# Side-chain changes in a minibinder against a Lunatimonas response regulator/sensor histidine kinase

The surface covered by the binder combined the exposed face of a helix, an acidic patch and a nearby proline-containing loop. It belonged to a DNA-binding response regulator/sensor histidine kinase from Lunatimonas, and the target sequence may represent one domain of that protein. The binder was a helical miniprotein of 82 residues.

Target sequence: MQKILLAEDDKGANLMVSKVLTSKGLQVLSAFNGQEAIELFDSNQIDLVITDIMMPIVDGIELLDYIRSTPAKGHVPIIGFSAGNKEKIFERLKINQFDLFFEKPVDLKNLAAKVFELL

Starting binder sequence: QEFTEEEKEEILSDLKRLFREGKYEKALSLLVDVLKFLDDEEGAAEVEYIQYQAKNGDGFNEEIYDQLKEVAERFLDLYFPQ

Folding the sequences together gives this model.
Amino acid sequence: MQKILLAEDDKGANLMVSKVLTSKGLQVLSAFNGQEAIELFDSNQIDLVITDIMMPIVDGIELLDYIRSTPAKGHVPIIGFSAGNKEKIFERLKINQFDLFFEKPVDLKNLAAKVFELL
Amino acid sequence: QEFTEEEKEEILSDLKRLFREGKYEKALSLLVDVLKFLDDEEGAAEVEYIQYQAKNGDGFNEEIYDQLKEVAERFLDLYFPQ
């Protein structure tokens, strides 16, 4: 079973993304901040990461950089979300990039389809 | 497709928190996601129209808030009855 790490600090958004993906046969591990996401990423075999950019403690760009720097696991597909200014977010991105990026609000059926394309 | 009783309680609790905190854009987005999961495309379109009005008008005013409150209460009564 494919294992998705979902990092999203908004409880309702986290639930709904998780519910849609699990209804399609995926396993979802939910993190509510970037530090929890790092802990789950380190202790599990993760096939794809979905992360909000704006999160407490460790944000989505810091999480991206952490994952990309991880030996043997750094190639995992990563999807980023943001309600924030895309231009300013992209100015923070340097050598590491998301495989796909969505501006909120996101259609969750479309998100699920893109997840399966990247898996 | 359906929510468990625990999930319904979590959705309700989160909607109440979002209203209390004045995070109306997030409340609208949560409602749209819920209604689409339940295959209520007409209900989702109704909420999406409120989102459109808020983004293309003066943001959240009393009229938009009243619409959001009415829609939220109606769909909670319909799908999450006590």

At the start, the binder's N-terminal loop and first two helices lay against target G12, L15, M16 and K19, with salt bridges reaching target D10, K19, D107 and K109. Each step was made from, and compared with, the best design so far, called the parent. All structures and outcomes here were computed, so experiments might show different effects on binding.

## 1. S29A

The S29A change ranked about the same as the parent and was not kept. In binder helix 2, the serine had only grazed target P105, and the alanine made no lasting contact with the target. Binder E10 gained contact with target L15, without evident benefit.

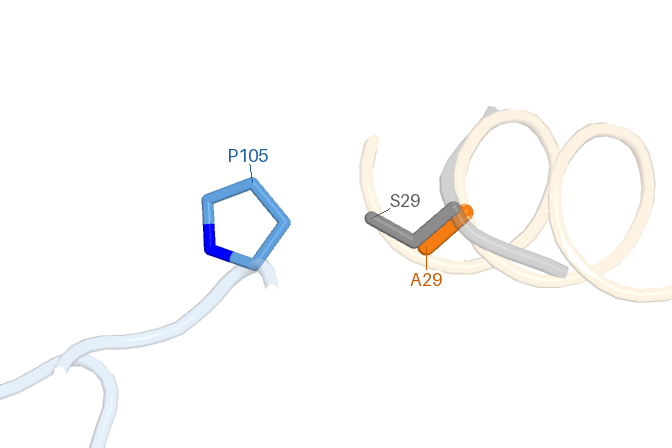
Binder S29A near target P105, with the old side chain in gray, the new one in orange and target residues in blue. In every panel, a dashed line is a polar contact in that particular model; the discussion ignores those that don't recur across predictions.

## 2. E7I and E10V

Together, E7I and E10V in binder helix 1 ranked far worse, and the binder could no longer be placed reliably. Binder E7 had rested against target K19 and formed a salt bridge with it, whereas binder E10 had only brushed target L15. Isoleucine cannot pair with a charge, and both new side chains are branched near the backbone, which suits helices less well. Neither change could be blamed individually.

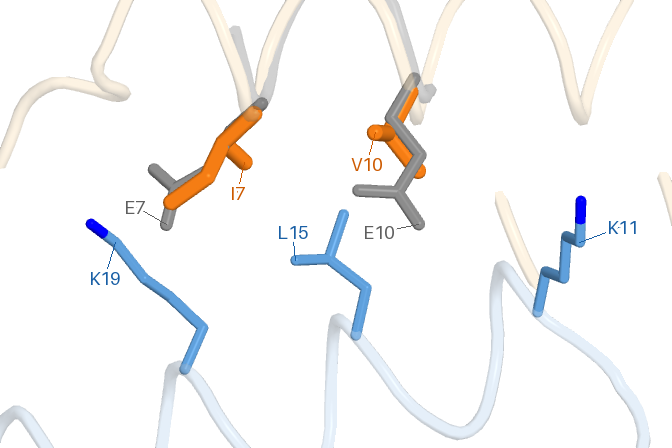
Binder E7I and E10V near target K11, L15 and K19, with the variant laid onto the parent's pose.

## 3. K55R

K55R left the ranking essentially unchanged. The lysine in binder helix 3 had made no persistent target contact, while the arginine reached target P105. This added contact appeared to be worth little, and the parent stayed.

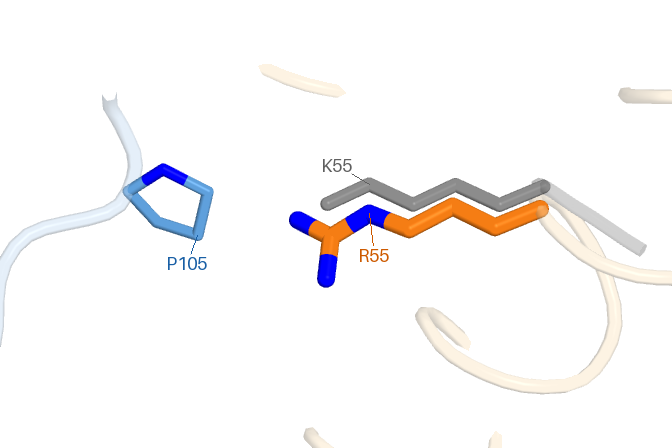
Binder K55R near target P105.

## 4. K55S

With K55S, the design again ranked level with the parent, which was retained. Like the lysine, the serine stayed clear of the target. Long, charged side chains and a short, neutral one were thus interchangeable here, suggesting that binder position 55 contributed little to the interface.

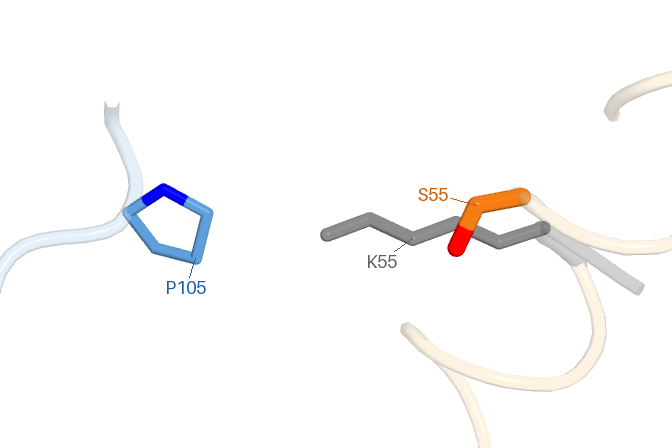
Binder K55S near target P105.

## 5. D14S and V34E

The combination of D14S and V34E ranked far worse and yielded no dependable binding pose. In helix 1, binder D14 had been hydrogen-bonded to the backbone of target G12, close to the like charge of target D10. In helix 2, binder V34 had lain against target M16. The pair removed a charge from one site and put a charge into a hydrophobic contact at the other, and this step alone could not separate the effects.

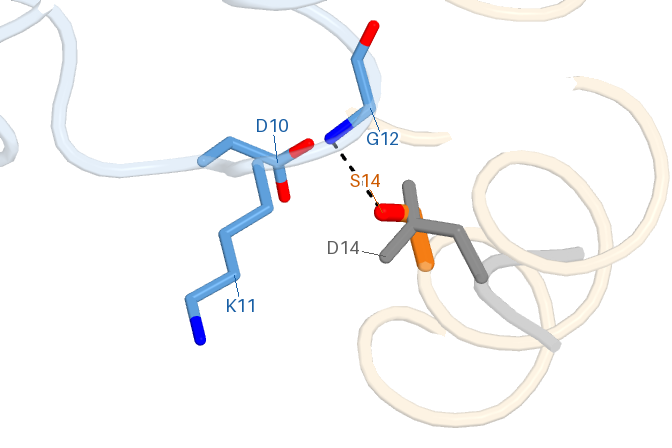
Binder D14S near target D10, K11 and G12.

## 6. F37L

F37L ranked far worse, leaving the binder's position uncertain. The phenylalanine in binder helix 2 had spanned target M16, K19 and V20. Leucine is also hydrophobic, but it is smaller and lacks a flat ring. Size and shape therefore seemed to matter on this part of the target helix.

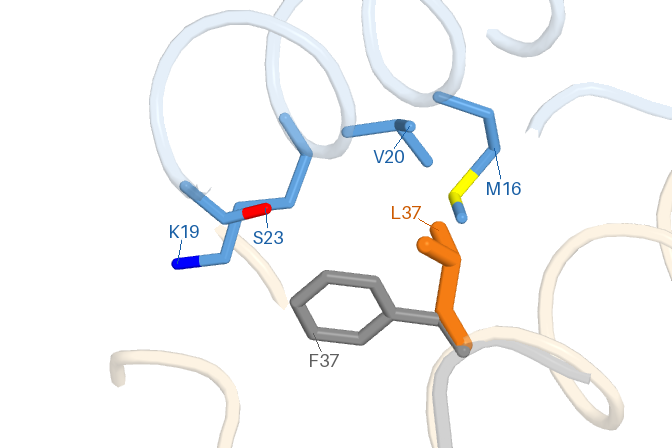
Binder F37L near target M16, K19, V20 and S23, with the variant laid onto the parent's pose.

## 7. D14S

On its own, D14S ranked better and became the parent. The serine preserved the hydrogen bond to the backbone of target G12 while removing the negative charge beside target D10, probably relieving a repulsion. Binder R17 now formed a salt bridge with target D10, and binder E10 settled against target K11 and L15.

The gain came despite lost salt bridges from binder K26, K36 and D39 to target D10, D107 and K109, respectively. It also pointed to V34E as the likely cause of the decline in step 5.

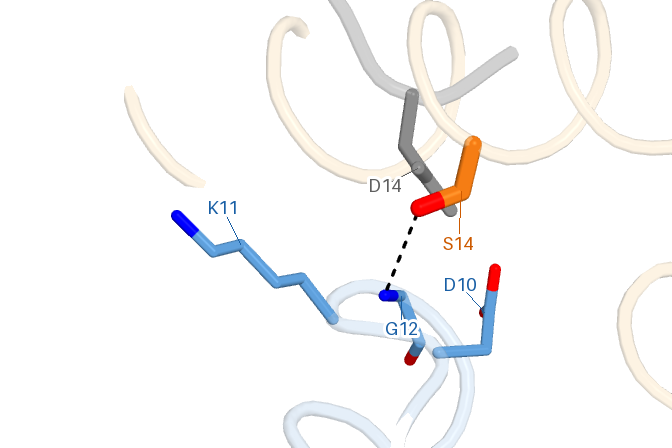
Binder D14S near target D10, K11 and G12.

## 8. E7W

Changing binder E7 to tryptophan (E7W) gave a design that ranked far worse and could not be positioned with confidence. The glutamate had lain along target L15 and K19 while pairing with the lysine's charge. Both this change and the isoleucine of step 2 removed that pairing, suggesting that a hydrophobic side chain was a poor substitute. The bulk of the ring may have added to the cost.

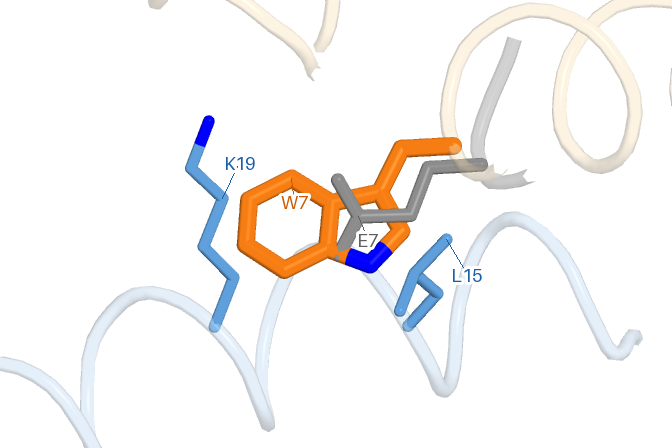
Binder E7W near target L15 and K19.

## 9. E25K

The charge reversal E25K ranked neither better nor worse and was dropped. In binder helix 2, the glutamate had only skimmed target A83, whereas the lysine rested against it. Binder E10, meanwhile, lost contact with target L15. Neither side chain at position 25 formed a salt bridge with the target, which may explain the indifference to charge.

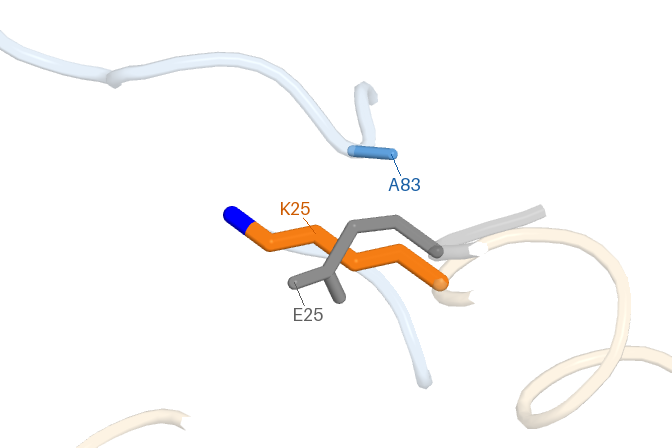
Binder E25K near target A83.

## 10. F3Y and V32K

F3Y with V32K ranked far worse, and no trustworthy pose emerged. Binder F3, in the N-terminal loop, had covered target M16 and K19, and binder V32, in helix 2, had met target P105. Both changes brought polar groups into largely nonpolar contacts, a hydroxyl in one case and a charge in the other. Either or both could have been responsible.

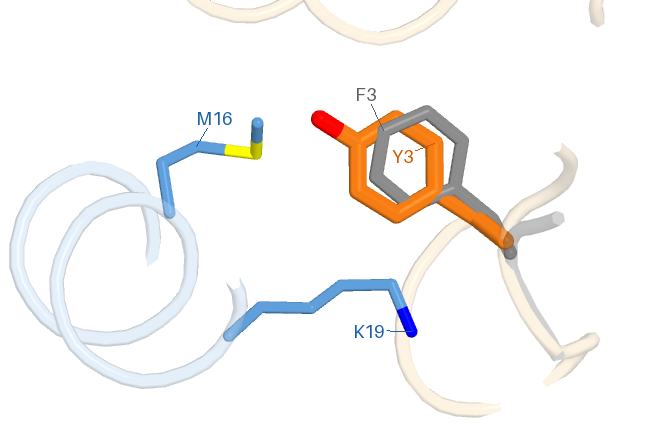
Binder F3Y near target M16 and K19, with the variant laid onto the parent's pose.

## 11. L30V

The ranking held steady with L30V, and the parent was kept. The leucine in binder helix 2 had sat against target G12, while the shorter valine met neighbouring A13. Binder K26 also came into contact with target D10. These small target residues apparently accommodated either aliphatic side chain.

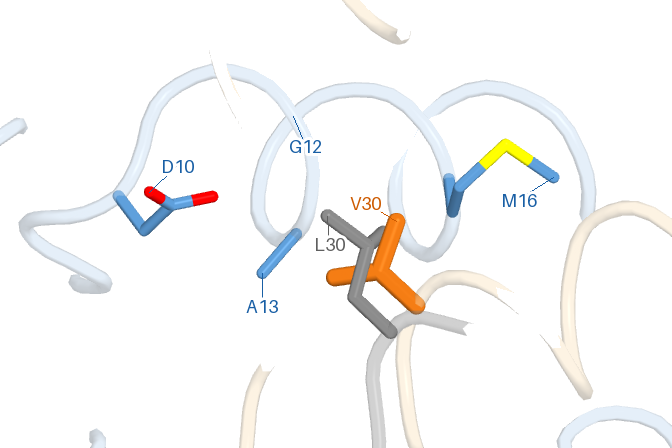
Binder L30V near target D10, G12, A13 and M16.

## 12. S29A

Made in the parent carrying D14S, S29A ranked better and was carried forward. Both serine and alanine lay against target K104 and P105, so the contacts alone did not explain the gain. Alanine favors helices and has no hydroxyl to bury, which may have counted once this position sat close to the target loop. In step 1, where the same change was neutral, it had scarcely reached that loop.

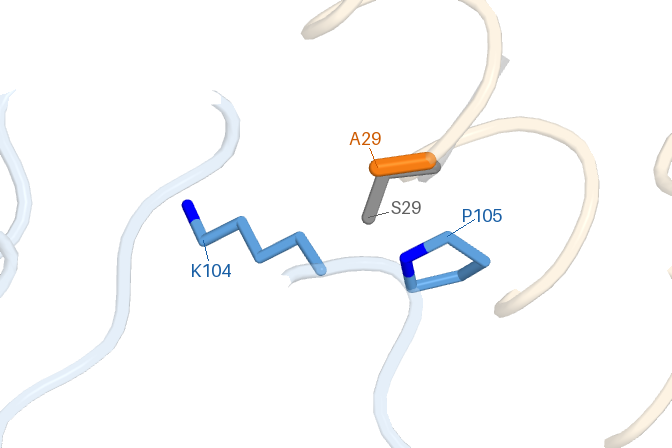
Binder S29A near target K104 and P105.

## 13. D33E and E48L

The design carrying D33E and E48L ranked better and replaced the parent. In helix 2, binder D33 had contacted target M16 and L108, and the glutamate retained only L108. In helix 3, binder E48 had been at the fringe of target P105, whereas the leucine fitted against it. Leucine suits a nonpolar proline ring, and glutamate generally suits a helix better than aspartate does. Neither change was tested alone, so the credit belonged to the pair.

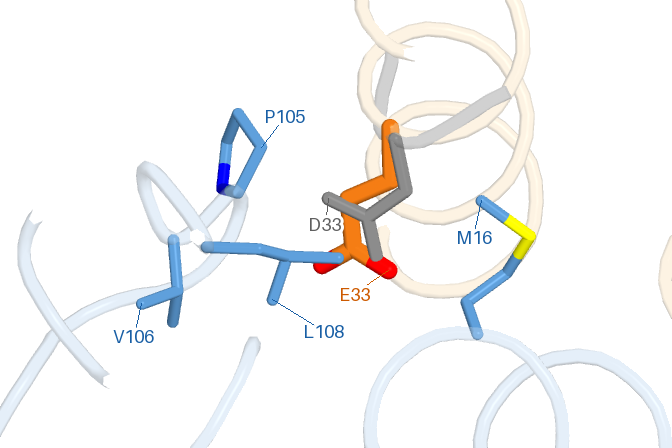
Binder D33E near target M16, P105, V106 and L108.

## 14. S14W

S14W ranked far worse. The binder serine had been hydrogen-bonded to target D10 and the backbone of G12, but the tryptophan instead leaned on target K11, and the binder shifted. Binder E7 and I11 lost contact with target L15, and the salt bridge between binder R17 and target D10 disappeared. New contacts from binder L30 and E33 to target M16, and from binder F37 to target S23, did not compensate. Of the residues tried here, serine alone was small, uncharged and polar, which probably explained its advantage.

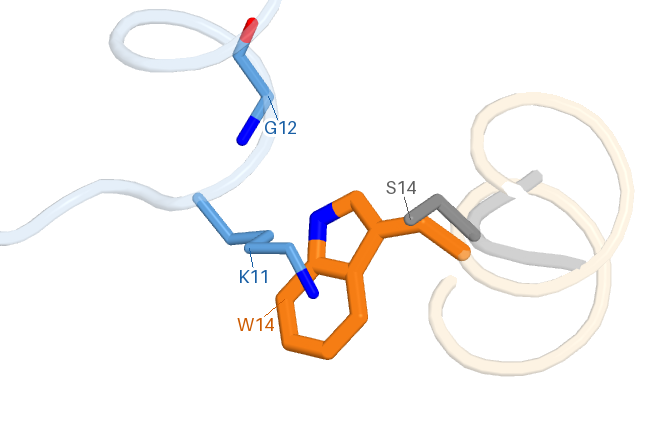
Binder S14W near target K11 and G12, with the parent laid onto the new pose.

## 15. K26R

K26R ranked on a par with the parent and was not adopted. By this stage, the lysine in binder helix 2 formed salt bridges with target E8, D9 and D52, while lying near the like charge of target K104. Arginine reproduced this arrangement, suggesting that the acidic patch accepted either positive side chain.

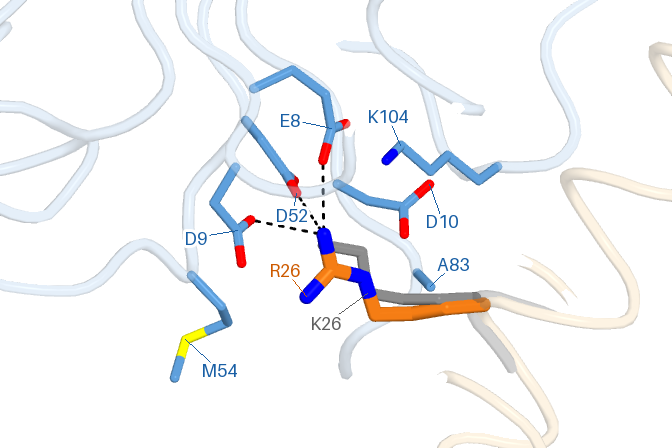
Binder K26R near target E8, D9, D10, D52, M54, A83 and K104.

## 16. K36R

No clear change in ranking followed K36R, so the parent remained. The lysine in binder helix 2 had made only glancing contact with target D107, and the arginine was similarly marginal against target V106 and D107. Neither formed a salt bridge there, consistent with a minor role at the edge of the interface.

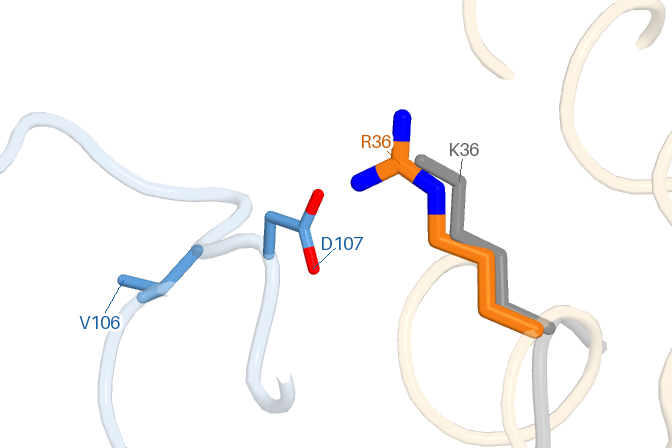
Binder K36R near target V106 and D107.

## 17. R17E and L30V

R17E combined with L30V ranked far worse. In helix 1, binder R17 had formed a salt bridge with target D10, whereas the glutamate made no stable target contact. The valine at binder position 30 again traded target G12 for A13. Because L30V had been neutral in step 11, albeit in an earlier parent, the charge reversal near the acidic patch was the likelier cause.

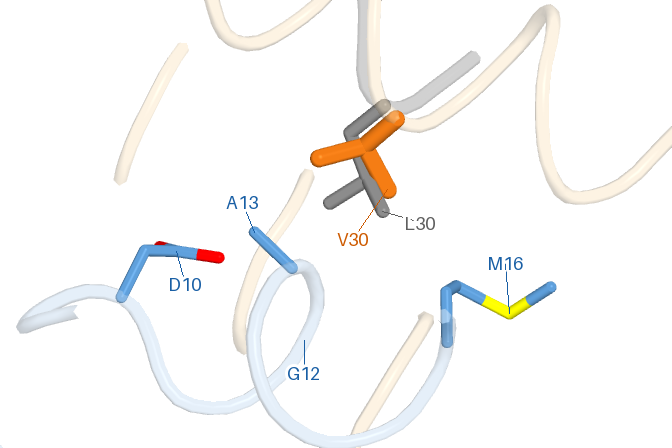
Binder L30V near target D10, G12, A13 and M16.

## The final design and what the target favored

The best design came from step 13 and carried D14S, S29A, D33E and E48L. It ranked far better than the starting design, and its interface was predicted with confidence.

Final binder sequence: QEFTEEEKEEILSSLKRLFREGKYEKALALLVEVLKFLDDEEGAAEVLYIQYQAKNGDGFNEEIYDQLKEVAERFLDLYFPQ

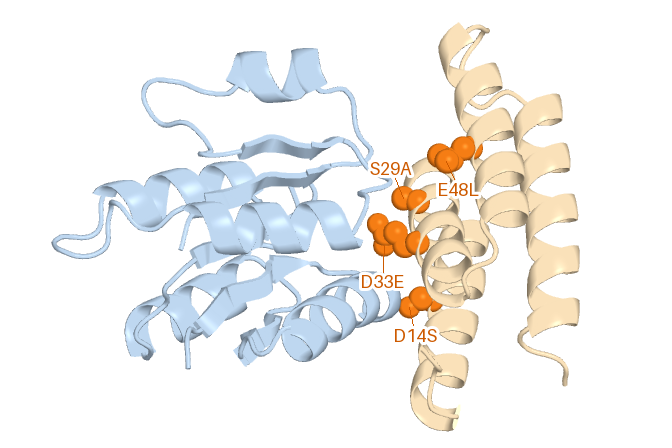
The final complex, with the target in pale blue, the binder in pale orange and side chains that differ from the start as orange spheres.

Along the target helix, the predictions favored nonpolar cover for L15, M16 and K19, supplied by binder F3, I11, V34 and F37, together with an acidic binder residue 7 paired with target K19. Phenylalanine was clearly preferred to leucine at binder position 37. The evidence for F3, V32 and V34 was less direct, as they were changed only in pairs.

Around the acidic patch, the predictions favored a small, neutral hydrogen-bonding residue at binder position 14, beside target D10 and G12. Positive side chains at binder positions 17 and 26 complemented the target's acids, with lysine or arginine serving at 26. Leucine or valine sufficed at binder position 30.

Against target P105, the favored design presented nonpolar A29, V32 and L48, with binder E33 beside target L108, although L48 and E33 were supported only jointly. Changes at binder positions 25, 36 and 55 made little difference.

The predictions argued against bulk or negative charge at binder position 14, a hydrophobic replacement at 7 and a smaller side chain at 37. Acidic residues at binder positions 17 and 34 were probably also to be avoided.